# Point mutations in a minibinder against a TfoX C-terminal domain-containing protein

The target was a TfoX C-terminal domain-containing protein from Bacteroidota.

Target sequence: MTNQQQFENLTQLPNIGFVLAKRLMEVEIYAPEELRNIGIENTFLRLQAADPGACIQELYAIAGAIKGIRSNDLSSEEKAELKLFFAQAKKNLK

Starting binder sequence: SEEELEDAEAAYAELYREFNAEYGPKDPELVREAEREFERLRRRGRNGSARERRREFIRFLFELLERREREAA

Predicted complex (target, then binder):
């Protein structure tokens, strides 16, 4: 499977557009199955390690993509948990 | 359904907005090329689905960035 096809397959996930799909491949995540296996938090930590400017909206996008829902459809409770994780991840940056 | 069509149109429009935000400060000419193609595909919308336009635009953007990398090398 070509890099272009892998890229296109990633973009078919909810919330995953061109920029985020490119960033996922840059951190060696090439397929929706790999994304699901790595999981929300570990995926975000990889993105943050490569780009300390990784933002909360990307965390929501990854969470929704793995769950098969739009970011906007994450519950308030889910977003609150992600915000706590995000704050801790930012605090741990060097 | 009508909601599904609206979601697909939003995903298409969001694709351009994300690209512009990422590359606009770095390479305004790249973004102008992307904008021209975005609008050409949008004008075709009456003759194709938003999912198809999104797929075509993603392919265009991928190829555009690969060309840019070759030119910078």
């Amino acid at each position: 499977m070509t890099n272009q096809q892998q890229f296109e397959n990633l973009t078919q996930l909810p919330n995953i557009g061109f920029v985020l799909a490119k960033r996922l491949m840059e951190v060696e995540i090439y397929a929706p199955e790999e994304l699901r296996n790595i999981g929300i938090e570990n995926t975000f930590l990889r993105l943050q390690a490569a780009d300390p400017g990784a933002c909360i909206q990307e965390l929501y996008a990854i969470a929704g993509a793995i769950k098969g829902i739009r970011s906007n459809d994450l519950s308030s409770e889910e977003k609150a948990e992600l915000k706590l994780f995000f704050a801790q991840a930012k605090k741990n940056l060097k | 359904s009508e909601e599904e069509l609206e979601d697909a149109e939003a995903a298409y429009a969001e694709l351009y907005r994300e690209f512009n935000a990422e590359y606009g400060p770095k390479d305004p000419e790249l973004v102008r090329e992307a904008e021209r193609e975005f609008e050409r595909l949008r004008r075709r919308g009456r003759n194709g689905s938003a999912r198809e336009r999104r797929r075509e635009f993603i392919r265009f953007l991928f190829e555009l960035l690969e060309r840019r990398e070759r030119e910078a090398a």

All structures and binding outcomes described here were computed predictions, and none was measured experimentally.

## 1. F62Q

In the starting design, F62 on the binder's third helix lay against target residues N3, Q4 and F7. The F62Q mutant ranked far worse, and the starting sequence remained the working design. No reliable bound structure was obtained for the mutant. Glutamine probably could not replace the broad, nonpolar face that the ring had offered to the target helix.

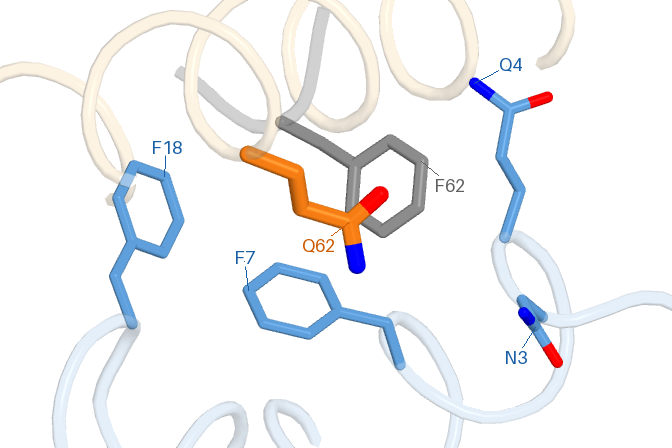
F62Q beside target N3, Q4, F7 and F18, with the old side chain in gray, the new one in orange and target residues in blue. These views use one predicted model apiece and draw its polar contacts as dashes; only those that persist from model to model count as bonds in the text.

## 2. L61F

The neighbouring binder residue, L61, touched target F18, and L61F placed an aromatic ring at this position. The mutant was expected to be a weaker binder and was set aside. Its placement on the target was uncertain. Two phenylalanines can interact well, but the larger, flatter side chain may have fitted poorly in the space occupied by leucine.

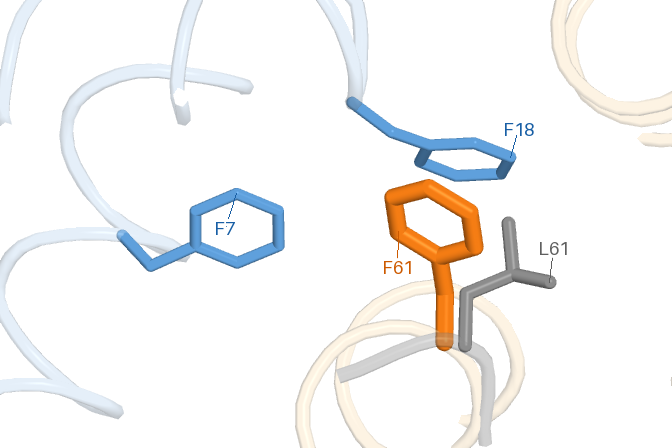
L61F shown with target F7 and F18.

## 3. E18Q

On the binder's first helix, E18 made only glancing contact with target G17, F18 and V19. E18Q, which removed the charge while nearly preserving the shape, ranked far worse and was not kept. The model gave no dependable arrangement of the complex. Target F18 and V19 lay at the start of a helix, where exposed backbone NH groups commonly favor a nearby negative charge, so even a loosely placed carboxylate may have mattered.

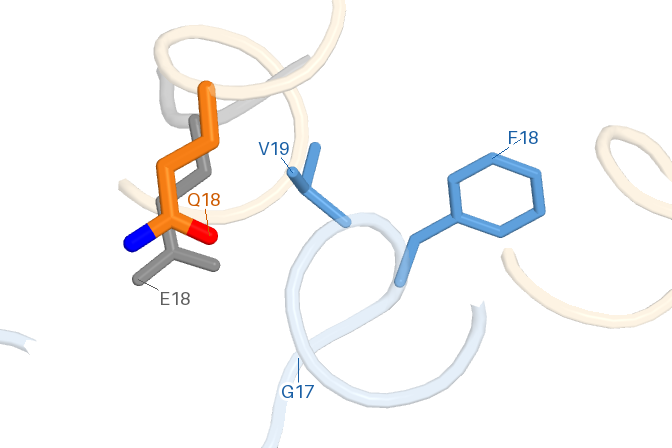
E18Q shown with target G17, F18 and V19.

## 4. F62W

F62W enlarged the binder ring that rested on target N3, Q4 and F7. This mutant ranked better and became the working design. Tryptophan met the same target residues as phenylalanine had. The gain therefore probably came from fuller coverage of that patch by the wider indole ring.

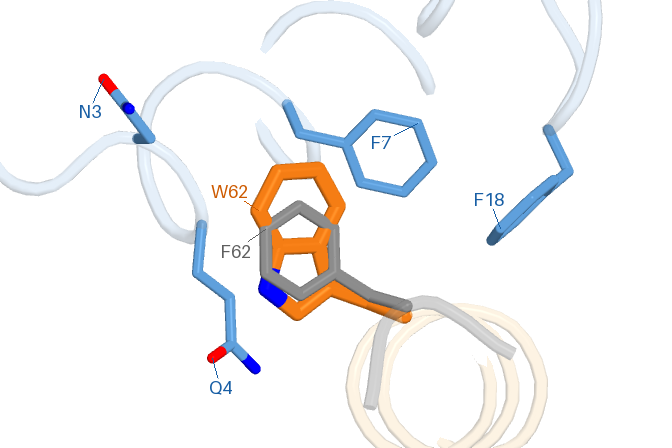
F62W next to target N3, Q4, F7 and F18.

## 5. W62S

W62S exchanged the new tryptophan, in contact with target N3, Q4 and F7, for a small polar residue. A much weaker binder was predicted, so W62 stayed. The mutant could not be positioned on the target with any certainty. Serine presumably left most of the surface beneath the indole uncovered.

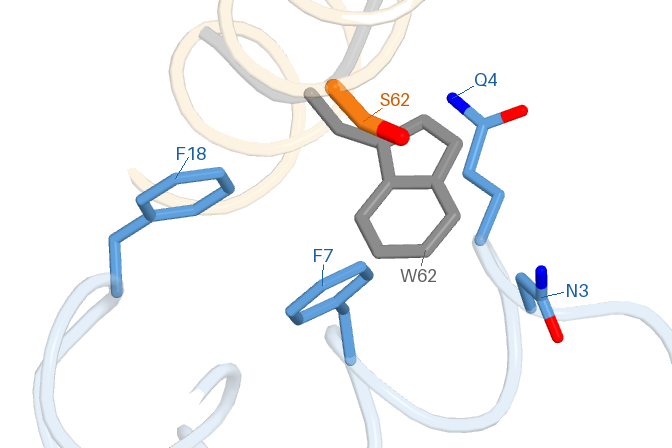
W62S with target N3, Q4, F7 and F18.

## 6. E18D

In the working design, binder E18 now sat against target G17 and V19 and formed a hydrogen bond to the backbone of target F18. E18D shortened this side chain by one methylene group. The mutant ranked better, and D18 was carried forward with W62.

Aspartate only grazed target V19, so the contacts did not explain the gain. Unlike glutamine, however, it retained the negative charge, consistent with a preference for an acidic group near the start of the target helix.

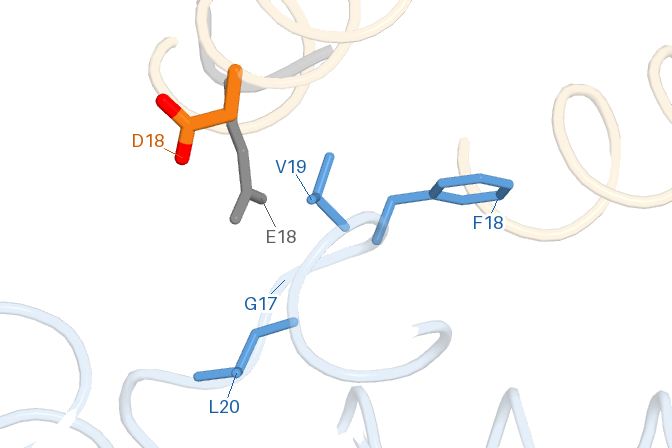
E18D beside target G17, F18, V19 and L20.

## 7. W62Q

With D18 in place, binder W62 covered target N3, Q4 and F7 and also hydrogen-bonded to Q4. Replacing it with an amide side chain, W62Q, gave a mutant that ranked far worse and was discarded. No trustworthy binding mode emerged. Because glutamine can also form hydrogen bonds, the result suggested that the value of tryptophan lay mainly in its ring surface.

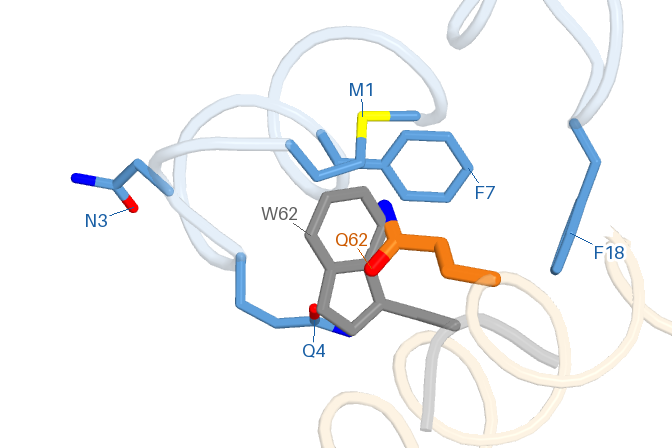
W62Q with target M1, N3, Q4, F7 and F18.

## 8. W62V

W62V put a small hydrophobic residue where the indole had met target N3, Q4 and F7. The mutant was expected to be a far weaker binder, and the working design was unchanged. Its contacts could not be assigned reliably. Nonpolar character alone was apparently insufficient: valine has little reach, and its branching close to the backbone also suits helices poorly.

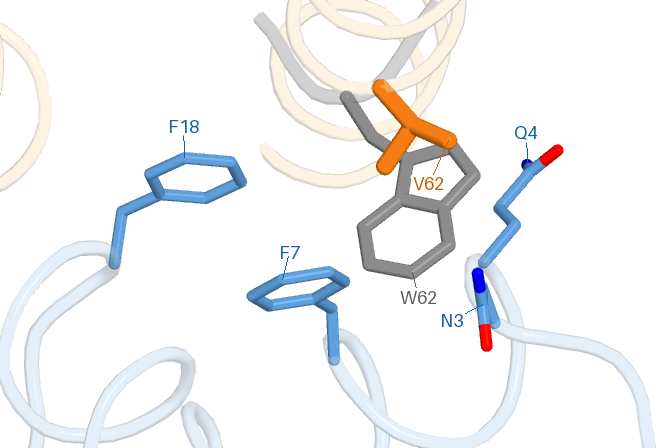
W62V beside target N3, Q4, F7 and F18.

## 9. L61E

Binder L61 still leaned on target F18 when L61E introduced a negative charge there. This mutant ranked far below the working design and was dropped. The prediction did not settle on a credible complex. A carboxylate beside a phenyl ring would probably lose contact with water without gaining a charged partner, while also giving up leucine's hydrophobic contact.

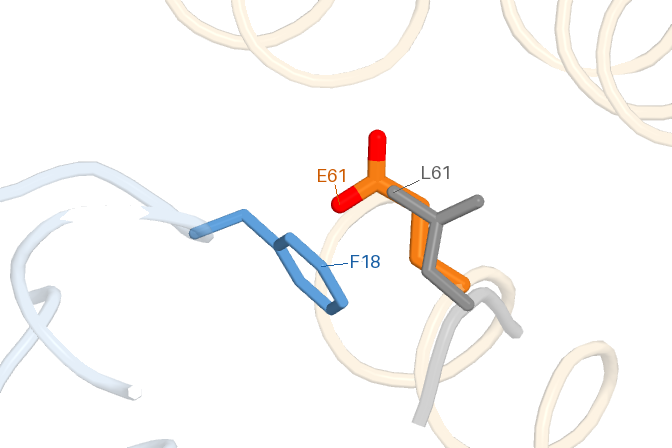
L61E next to target F18.

## 10. L61F

L61F was made again, now alongside E18D/F62W, and once more replaced the leucine touching target F18. It ranked far worse, and leucine was retained. The bound arrangement was again uncertain. A loss in both backgrounds suggested that position 61 was sensitive to size or shape as well as to polarity.

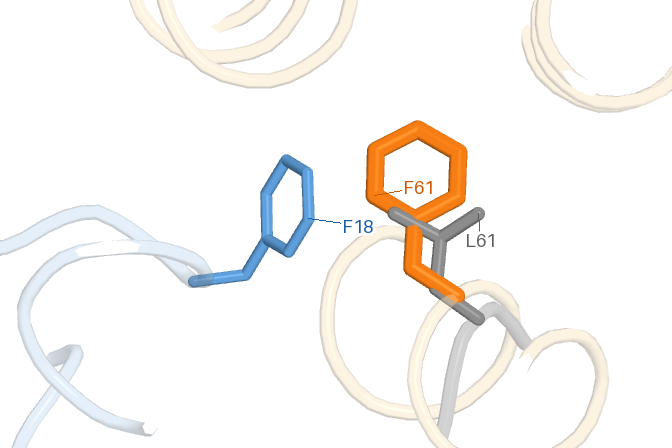
L61F in the E18D/F62W background, with target F18.

## 11. E22K

E22, a helical turn beyond D18 in the binder, rested against target V19. Reversing its charge with E22K produced what was expected to be a much weaker binder, and the mutation was not adopted. No well-defined complex was predicted. In the starting design E22 had formed a salt bridge with target R23, and target K22 lay on the same helix, so lysine may have been repelled by this positive stretch.

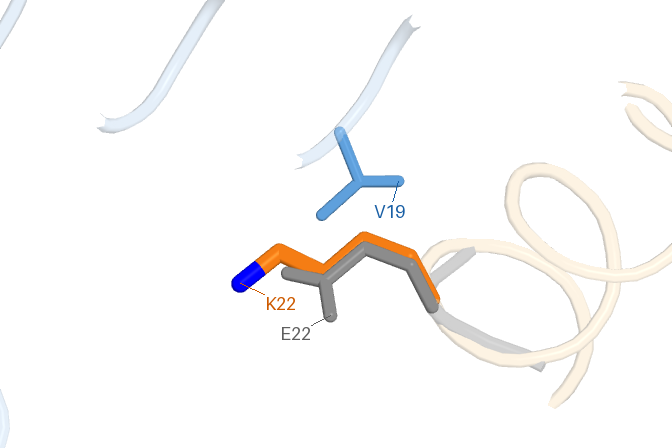
E22K beside target V19.

## 12. L15S

L15, on the binder's first helix, contacted target G17 and F18, and L15S made it small and polar. The mutant ranked better, so S15 joined D18 and W62 in the working design. Serine made no persistent contact with the target, leaving no new interaction to account for the gain. One possibility was that leucine had crowded the point where the target loop entered the helix.

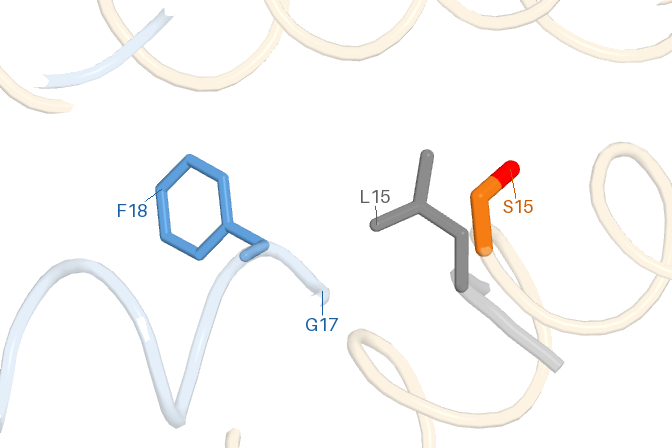
L15S shown with target G17 and F18.

## 13. W62L

W62L substituted an aliphatic side chain for the binder ring lying across target N3, Q4 and F7. The result ranked far worse and was not carried forward.

Leucine touched target F7 and F18 but no longer reached N3 or Q4. Elsewhere, binder R59 lost its close contact with target E8, and binder E63 lost its hydrogen bond to target Q4. The large ring may thus have helped to seat neighbouring residues against the target's N-terminal helix.

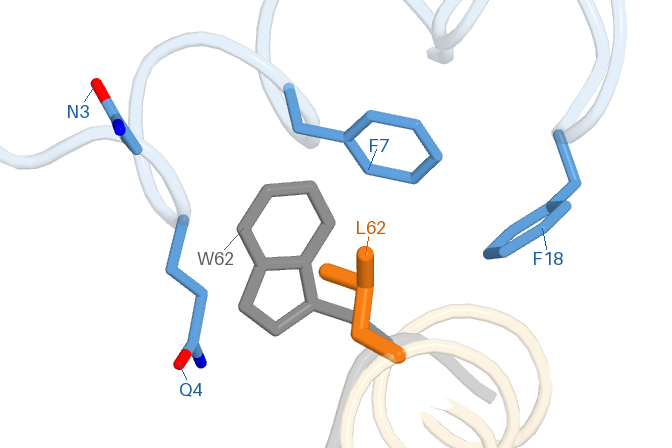
W62L with target N3, Q4, F7 and F18.

## 14. D18K

At this stage binder D18 touched target V19 and accepted a hydrogen bond from its backbone. D18K was predicted to give a far weaker binder, and aspartate was kept. The mutant's position on the target remained unresolved. The lysine side chain cannot accept that hydrogen bond, and its positive charge probably suited the start of a helix poorly. Together with E18Q and E18D, this pointed to a need for an acidic residue.

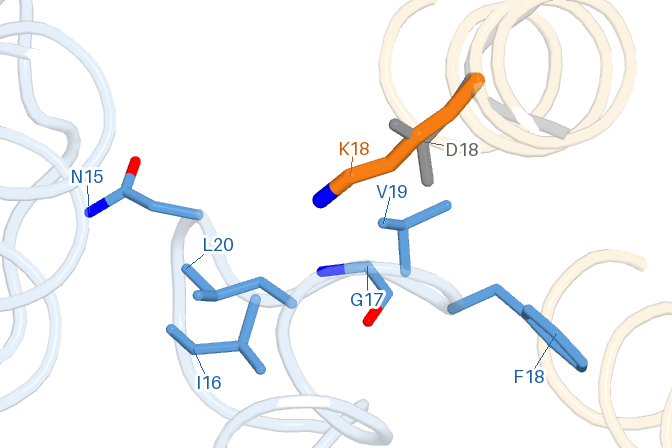
D18K, superimposed on the working design's pose, with target N15, I16, G17, F18, V19 and L20.

## 15. E22W

E22W replaced the binder glutamate adjoining target V19 with a bulky aromatic residue. The mutant ranked far worse, leaving E22 in place. Tryptophan still touched V19, and binder W62 even gained a contact with target K22, so the contacts alone did not explain the loss. As with E22K, removal of a negative charge near target R23 was a plausible cause.

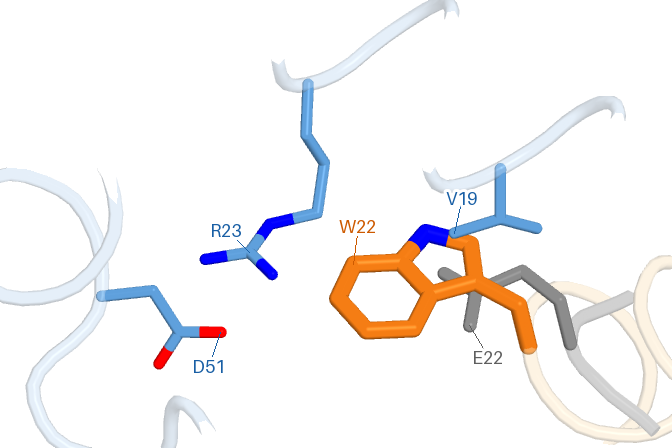
E22W shown with target V19, R23 and D51.

## 16. W62N

In W62N, a short amide took the place of the indole that covered target N3, Q4 and F7. A far weaker binder was expected, and the mutation was rejected.

Asparagine formed hydrogen bonds with target Q4 and K22 and still touched F7. However, the hydrogen bond from binder E63 to target Q4 disappeared, as did the contact between binder L65 and target K22. The new polar bonds, which must compete with water, apparently did not make up for the missing aromatic surface.

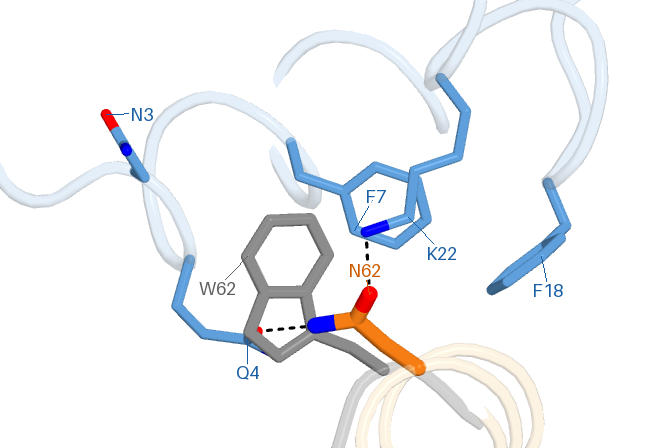
W62N beside target N3, Q4, F7, F18 and K22.

## 17. I58L

I58, on the binder's third helix, lay against target F7 and T11. I58L moved the side chain's branch point outward without changing its size. The mutant ranked better and became the working design.

Leucine preserved both contacts and also reached target F18. Binder W62 gained a contact with target M25, while binder L65 lost its contact with target K22. The altered shape probably allowed a closer fit against the two target phenylalanines, and leucine's greater preference for helices may also have helped.

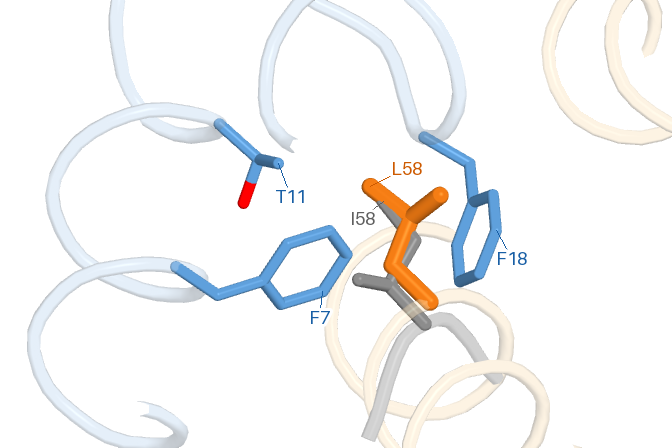
I58L with target F7, T11 and F18.

## The resulting design and the target's preferences

The best design overall carried L15S/E18D/I58L/F62W and ranked far better than the starting design.

Final binder sequence: SEEELEDAEAAYAESYRDFNAEYGPKDPELVREAEREFERLRRRGRNGSARERRREFLRFLWELLERREREAA

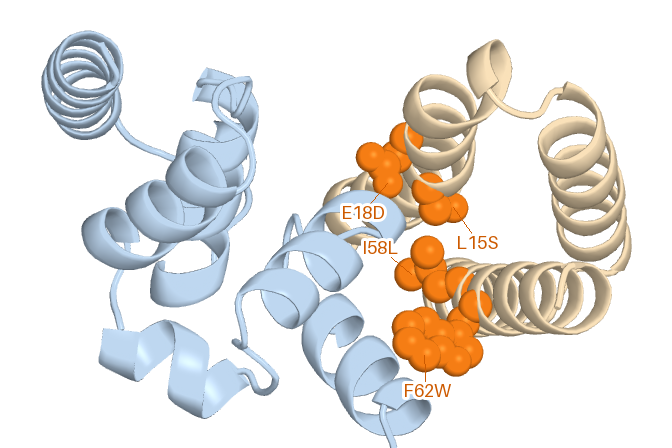
The whole final complex, with the target in pale blue, the binder in pale orange and the side chains that differ from the start as orange spheres.

The final interface was predicted with confidence and centred on target F7 and F18. Binder F19, Y23, L58, L61 and L65 gathered around target F18, while L58 also met target F7 and T11, and W62 spanned target N3, Q4, F7, K22 and M25. Binder D18 hydrogen-bonded to the target backbone at F18 and V19, and binder R54 did so at T11 and I16. Salt bridges joined binder E3 and D7 to target R70 and binder R59 to target E8, and binder E63 hydrogen-bonded to target Q4. Of these binder positions, only 18, 58, 61 and 62 were probed by mutation.

On the binder's third helix, the predictions favored a large aromatic residue at 62, tryptophan over phenylalanine, with leucine at both 58 and 61. On its first helix, they favored an acid at 18, preferably aspartate, glutamate at 22 beside target V19, and the smaller serine over leucine at 15. They argued against polar or aliphatic replacements at 62, phenylalanine or glutamate at 61, and removing or reversing the negative charge at 18 or 22.